# Shaping a minibinder against an Aha1 domain

The surface this binder covers, on an Aha1 domain protein from Gammaproteobacteria, brings together strands, helices and loops, with hydrophobic side chains among charged ones. Our 64-residue minibinder lays its first helix across it.

Target: MADSLHQIEIHADKADVFKALTTNPGIQGWWTSDCDVASDEGGLCHFYFNNRQTHFVMRAQKLLSNQRIFWVCEDGPKEWQQTELWWEITEIAEKHCQLDFKHMNWQRDDGLFPLCNSTWGTLMSHLKNYCETGSKDPLFTDPISISA

Starting binder: SELSLEELEERVNMYIIPAMAYIRRHFGIDVDAEQAKEFMKKNKVAPFLKYYKQYEELKKRLGQ

A model of the two together, with the target as the first chain:
């Protein structure tokens, strides 16, 4: 088993960091332009990639306002199913947070784990930039397809 | 028998997604999945090639 662990500092209000992780406009600011995230604890969050060819479904298992988000992957690629995503926001000072992210309960580290671990690192930089500047730059967008 | 066609397709698709993002960022070119796949083949991306070869071989064996 393996766990993906990432830690960054974000110069923003903890509420802004929490909104970036828990709202459609938030997710669309740093991760993917195509999502539908639940507003309430126990709801489902849908994340789509490559014209919906890849789809993750997360259960928002715990939502502790401005502090903690806990997702369980209920559907998606087999290696992601039943993995756990934990987000912890710790206020260091005014408009200065530490974000701890864990993607846990991987059954193997020799499949997609290395790719996803590296990709999370890139995504953390996008999340930081979105929270600090408000500039939307999701890592994943669908290409515009123009049929002949 | 270790990986099914579906599992191989999932892994191939999971490599395509960040490759599309990489190409957009480093070359300023929006590409589709097929173009990203050709990029990874041309640039010899080893983990992708491993799964892609297994996928294509199994597909051929199953007559698909």
């Amino acid at each position: 088993m393996a766990d993906s662990l990432h830690q960054i500092e974000i110069h923003a209000d903890k509420a802004d960091v929490f909104k970036a992780l828990t709202t459609n406009p938030g997710i669309q600011g740093w991760w993917t332009s195509d999502c539908d995230v639940a507003s309430d604890e126990g709801g489902l969050c849908h994340f789509y990639f490559n014209n919906r060819q890849t789809h993750f479904v997360m259960r928002a298992q715990k939502l502790l306002s401005n502090q903690r988000i806990f997702w369980v992957c209920e559907d998606g690629p087999k290696e992601w199913q039943q993995t756990e995503l934990w987000w912890e926001i710790t206020e260091i000072a005014e408009k200065h947070c530490q974000l701890d992210f864990k993607h846990m309960n991987w059954q193997r580290d020799d499949g997609l784990f290395p790719l996803c671990n590296s990709t999370w690192g890139t995504l953390m930089s996008h999340l930081k930039n979105y929270c600090e500047t408000g500039s939307k730059d999701p890592l994943f967008t669908d290409p515009i397809s123009i049929s002949a | 028998s270790e990986l099914s066609l579906e599992e191989l397709e999932e892994r191939v698709n999971m490599y395509i997604i960040p490759a599309m993002a990489y190409i957009r960022r480093h070359f300023g070119i929006d590409v589709d999945a097929e173009q990203a796949k050709e990029f990874m083949k041309k640039n010899k991306v080893a983990p992708f090639l491993k799964y892609y070869k297994q996928y294509e071989e199994l597909k051929k064996r199953l007559g698909q």

All structures and binding outcomes here come from computation, with nothing measured. Each variant is compared with the incumbent, the best design so far, and every edit is to the binder.

## 1. What does I17H do in the first helix?

Predicted affinity falls sharply. I17 rests against target F49, T54 and F140, and with histidine no reliable complex emerges. A polar ring probably suits this largely aromatic patch poorly.

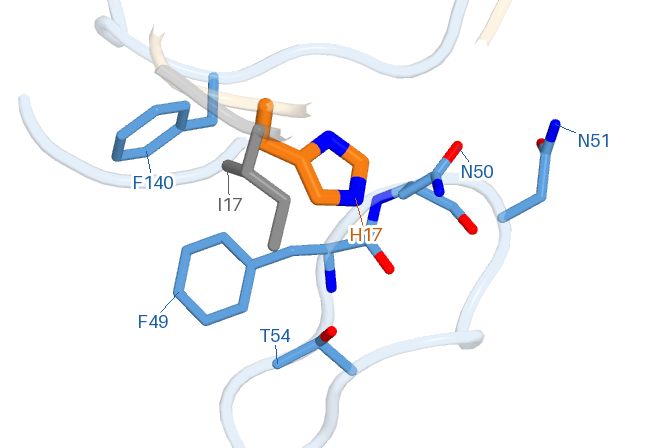
I17H beside target F49, T54 and F140, with the old side chain gray, the new orange and the target's residues blue. Throughout, dashed lines are the polar contacts of just the one model drawn; the description keeps to bonds found in a majority of the models.

## 2. How do M14L and D32W fare together?

They are expected to reduce affinity greatly. M14 nestles among target F56, P77 and L112, while loop residue D32 grazes target P143. The variant's placement is uncertain, and either leucine's branching or tryptophan's bulk could be responsible.

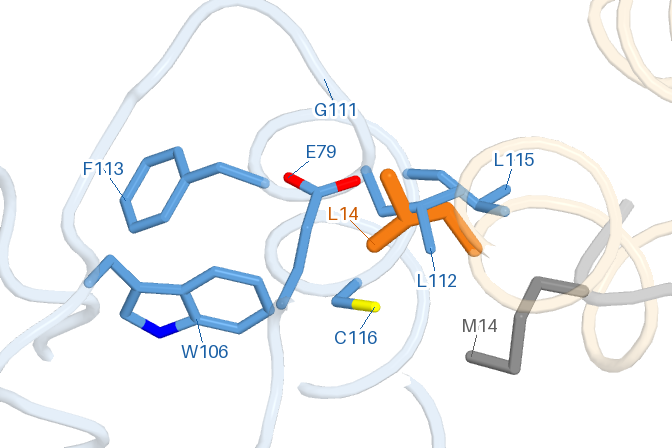
M14L, overlaid on the incumbent's pose, near target L112, L115 and C116.

## 3. What about R25I, farther along the helix?

Predicted affinity falls. R25 forms a salt bridge with target D137, and the variant has no dependable binding mode. Isoleucine lacks both arginine's charge and its reach, and either may matter.

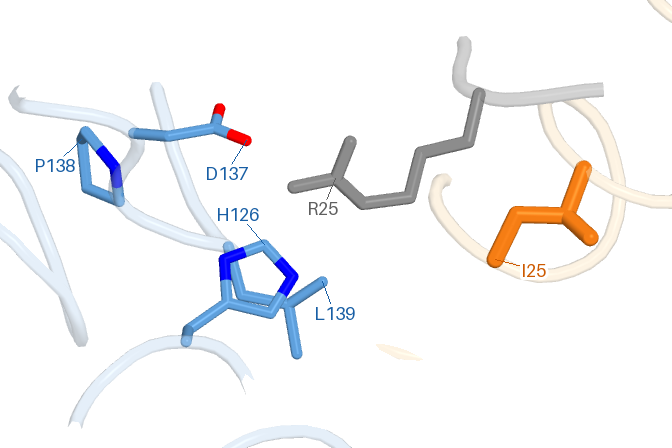
R25I, overlaid on the incumbent's pose, near target H126 and D137.

## 4. What follows from V31I in the loop?

This edit is expected to reduce affinity. V31 only brushes target P143, so the contacts do not explain why one extra carbon leaves the complex uncertain.

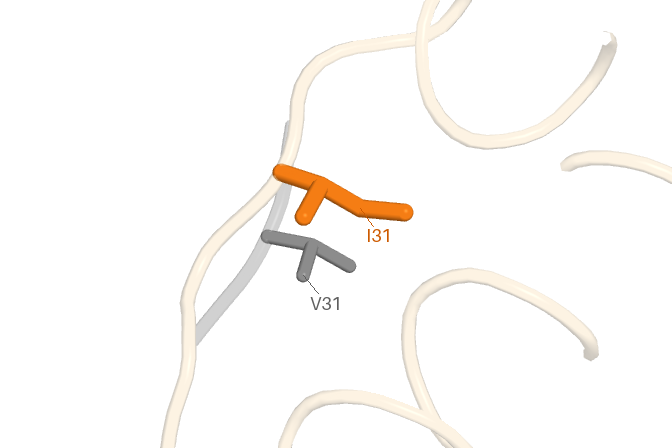
V31I, with no target residue close enough to draw.

## 5. Where does N13S leave us?

Predicted affinity holds about level. Both asparagine and serine merely skim target T54, suggesting that this first-helix position contributes little.

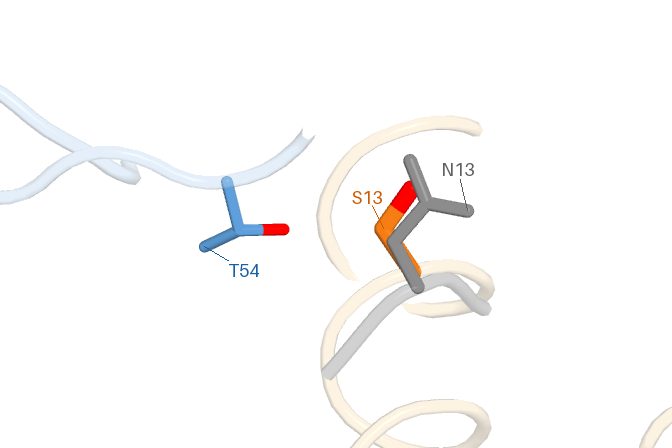
N13S beside target T54.

## 6. What happens with E10W and Y51I?

Together they leave predicted affinity essentially unchanged. E10 touches target P77 and hydrogen-bonds to the K78 backbone; tryptophan gives up that bond and spreads over target T54, F56, G76 and P77. In the third helix, isoleucine loses Y51's faint contact with target D110 and G111.

Binder M20 also gains target N50, while binder Y15 loses target L112. Gains and losses may cancel.

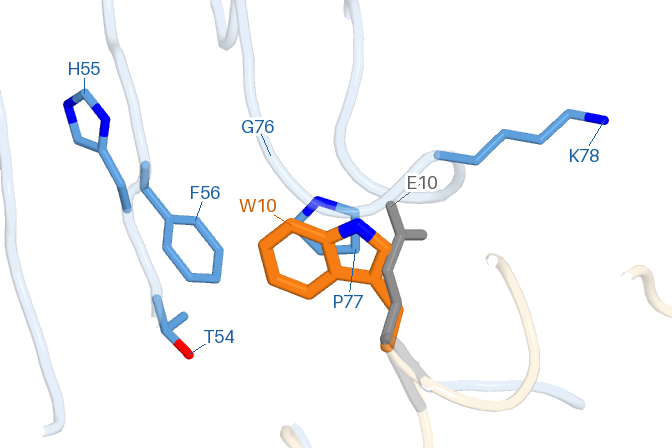
E10W beside target T54, F56, G76 and P77.

## 7. How does E7N combine with R25K?

Predicted affinity falls steeply, and the binder finds no convincing position. Asparagine removes the charge that pairs E7 with target K78. Lysine keeps R25's charge but may meet target D137 differently. We cannot separate the two effects.

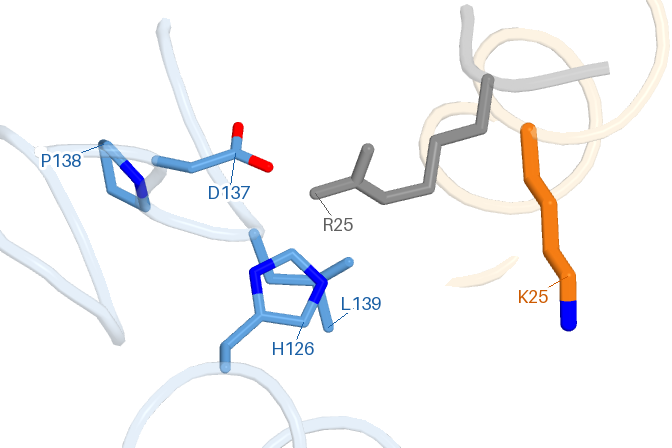
R25K, overlaid on the incumbent's pose, near target H126 and D137.

## 8. What do Y15H and Y22M bring?

The pair is expected to enhance affinity, and both edits enter the incumbent. Y15 lies against target L112 and L115, whereas the smaller histidine keeps only L115. Neither tyrosine nor methionine at 22 touches the target consistently, so the contacts leave this gain unexplained.

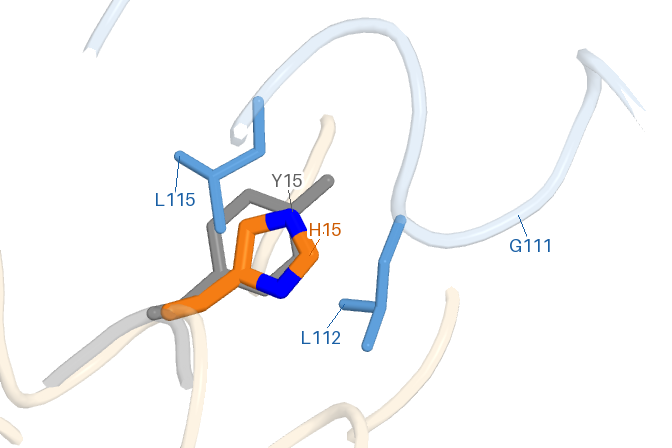
Y15H beside target L112 and L115.

## 9. What is the effect of A33L in the second helix?

A large drop in predicted affinity follows. A33 makes only glancing contact with target N50, and leucine yields no trustworthy complex. The larger side chain may crowd the target or the binder's own fold.

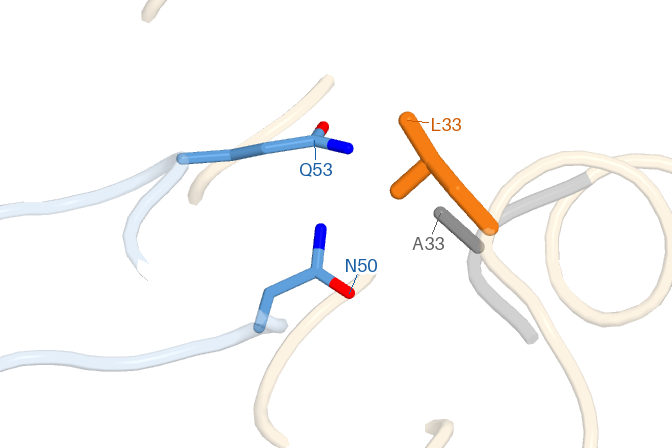
A33L near target N50 and Q53.

## 10. What does M14V do alone?

It is expected to reduce affinity greatly, leaving the binding mode unresolved. Methionine's long, flexible chain reaches target F56, P77 and L112, which short, branched valine probably cannot match. The earlier leucine variant fits this reading, although it carried a second edit.

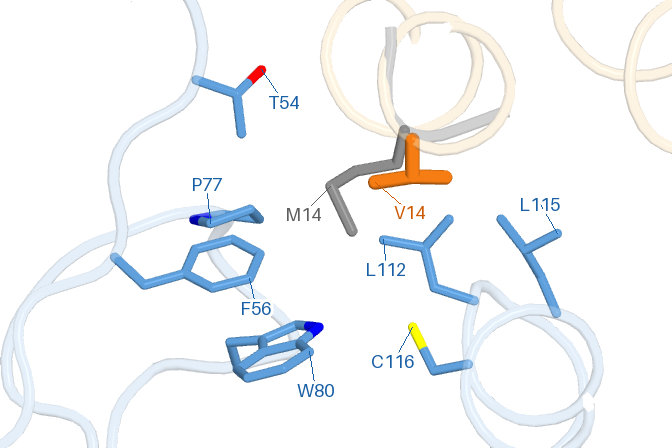
M14V, overlaid on the incumbent's pose, among target F56, P77 and L112.

## 11. And R11Q, one turn earlier?

Predicted affinity falls, with no secure placement for the variant. R11 forms a salt bridge with target E79 and leans on L112, despite sitting near the like-charged target R108. Neutral glutamine would relieve that repulsion, but the bridge and longer chain seem to be worth more.

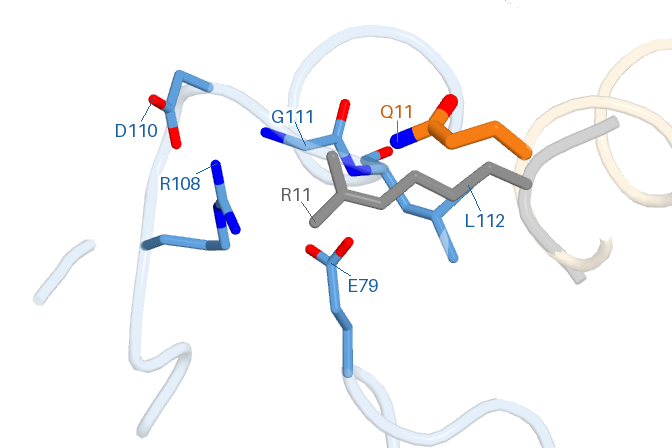
R11Q near target E79, R108 and L112.

## 12. How does E7W play out?

Predicted affinity falls markedly. E7 lies along target K78 and pairs with its charge; with tryptophan, the complex is ill-defined. Both variants that remove this acid fare badly, pointing to the salt bridge, though bulk may also count here.

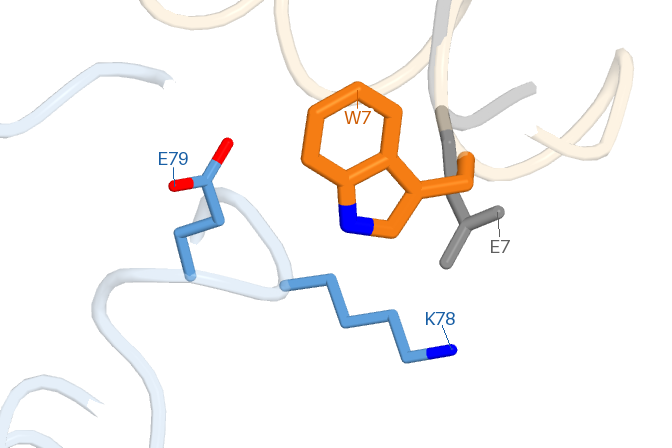
E7W, overlaid on the incumbent's pose, near target K78 and E79.

## 13. What does D30Q change in the loop?

It is expected to enhance affinity and joins the incumbent. D30 hardly reaches target I144. Glutamine hydrogen-bonds to target T141, including its backbone, and settles against D142 and P143. Extra length and an amide that can donate hydrogen bonds plausibly help, as may shedding a negative charge near target D142.

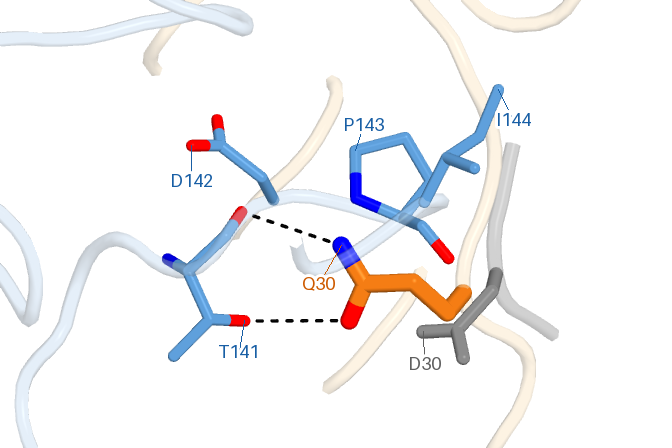
Target T141, D142, P143 and I144 around D30Q.

## 14. What comes of P18V in mid-helix?

Predicted affinity rises substantially, so the incumbent takes this edit too. Proline touches target L115, while valine reaches both L115 and F140. Valine also restores the backbone NH that proline lacks, which may let the helix sit differently.

Binder M22 and R25 now meet target T122. R25 loses its bridge to target D137, and binder Q30 its bond to the target T141 backbone, so neither interaction appears essential in this arrangement.

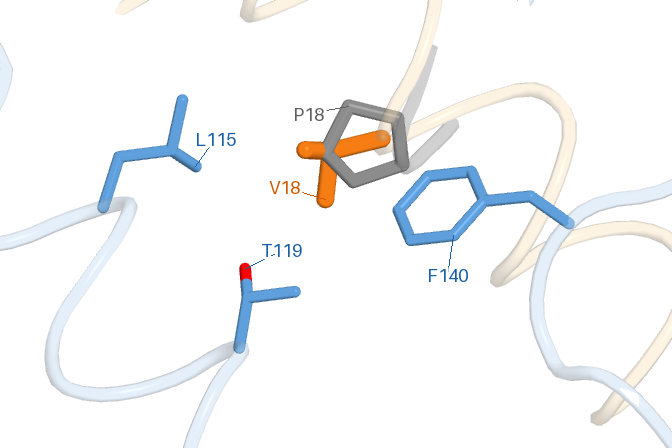
P18V beside target L115, T119 and F140.

## 15. What about E10D with R24K?

Predicted affinity scarcely moves. Aspartate preserves E10's contact with target P77 and its bond to the K78 backbone. In the incumbent, R24 pairs with target D137 and hydrogen-bonds to T141 and the P138 backbone, whereas lysine only grazes P138 and T141. That network seems dispensable, unless D10 compensates.

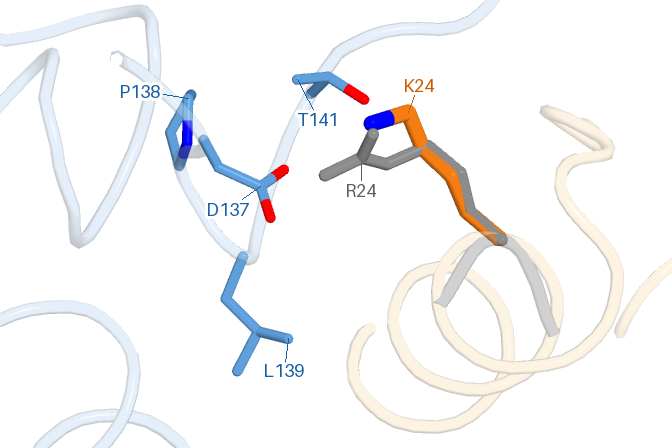
R24K near target D137, P138 and T141.

## 16. How does the design respond to A21N?

The edit is expected to reduce affinity considerably. A21 tucks against target L139 and F140. Asparagine keeps F140 and bonds to the target T141 backbone, but loses L139.

Binder R25 regains target D137, while binder R24 loses D137 and P138, and binder M14 loses target P77. A larger, polar residue in this snug spot probably displaces the helix.

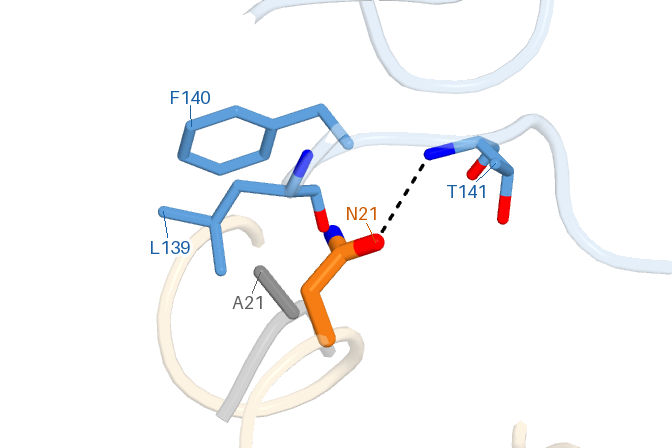
A21N beside target L139, F140 and T141.

## 17. What if H15Y restores the original tyrosine?

Predicted affinity stays much the same, and the incumbent keeps histidine. Either ring contacts target L115. This hints that Y22M supplied the earlier pair's gain, although the design has changed since then.

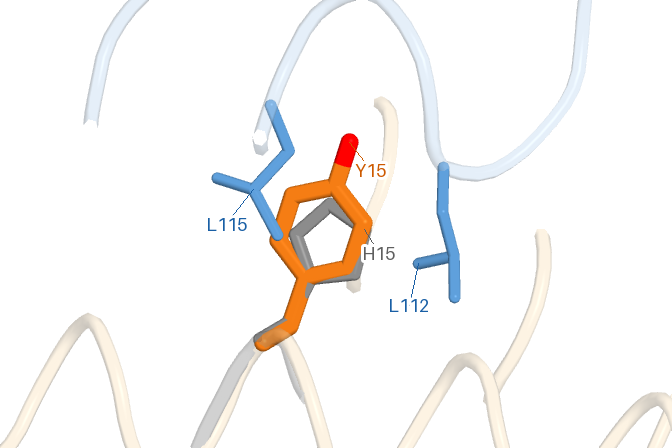
H15Y beside target L112 and L115.

## What does this target want from a binder?

The best design carries Y15H, P18V, Y22M and D30Q. Its modelled interface is confident, and its predicted affinity is far above that of the start.

Final binder: SELSLEELEERVNMHIIVAMAMIRRHFGIQVDAEQAKEFMKKNKVAPFLKYYKQYEELKKRLGQ

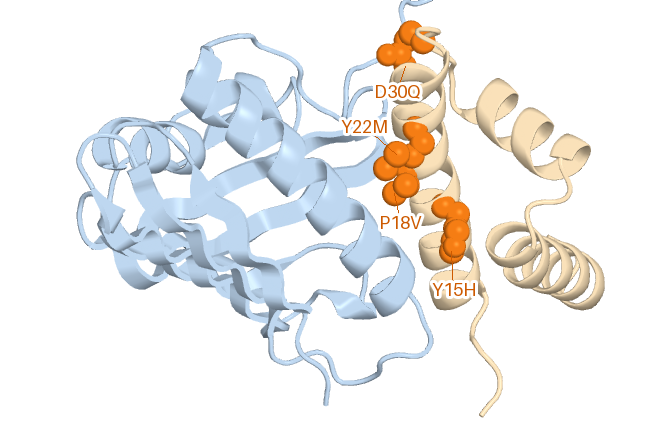
The final complex, with the target pale blue, the binder pale orange and side chains that differ from the start as orange spheres.

The predictions favor a helix with a closely fitted hydrophobic face. That means flexible methionine at 14 against target F56, P77 and L112; isoleucine at 17 against target F49, T54 and F140; valine over proline at 18, against target L115 and F140; and small alanine at 21 against target L139 and F140.

Around that face, they favor an acid at 7 for target K78, arginine at 11 for target E79, and glutamine at 30 for target T141 to P143. Methionine at 22 and arginine at 25 are worth keeping: both end up against target T122, with R25 also hydrogen-bonding to target H126. Binder positions 10, 13, 15, 24 and 51 appear more tolerant, though several were varied only in pairs.

The predictions argue against polar replacements at 17 and 21, short branched chains at 14 and 25, loss of charge at 7 or 11, and added bulk at 31 or 33, however lightly those two touch the target.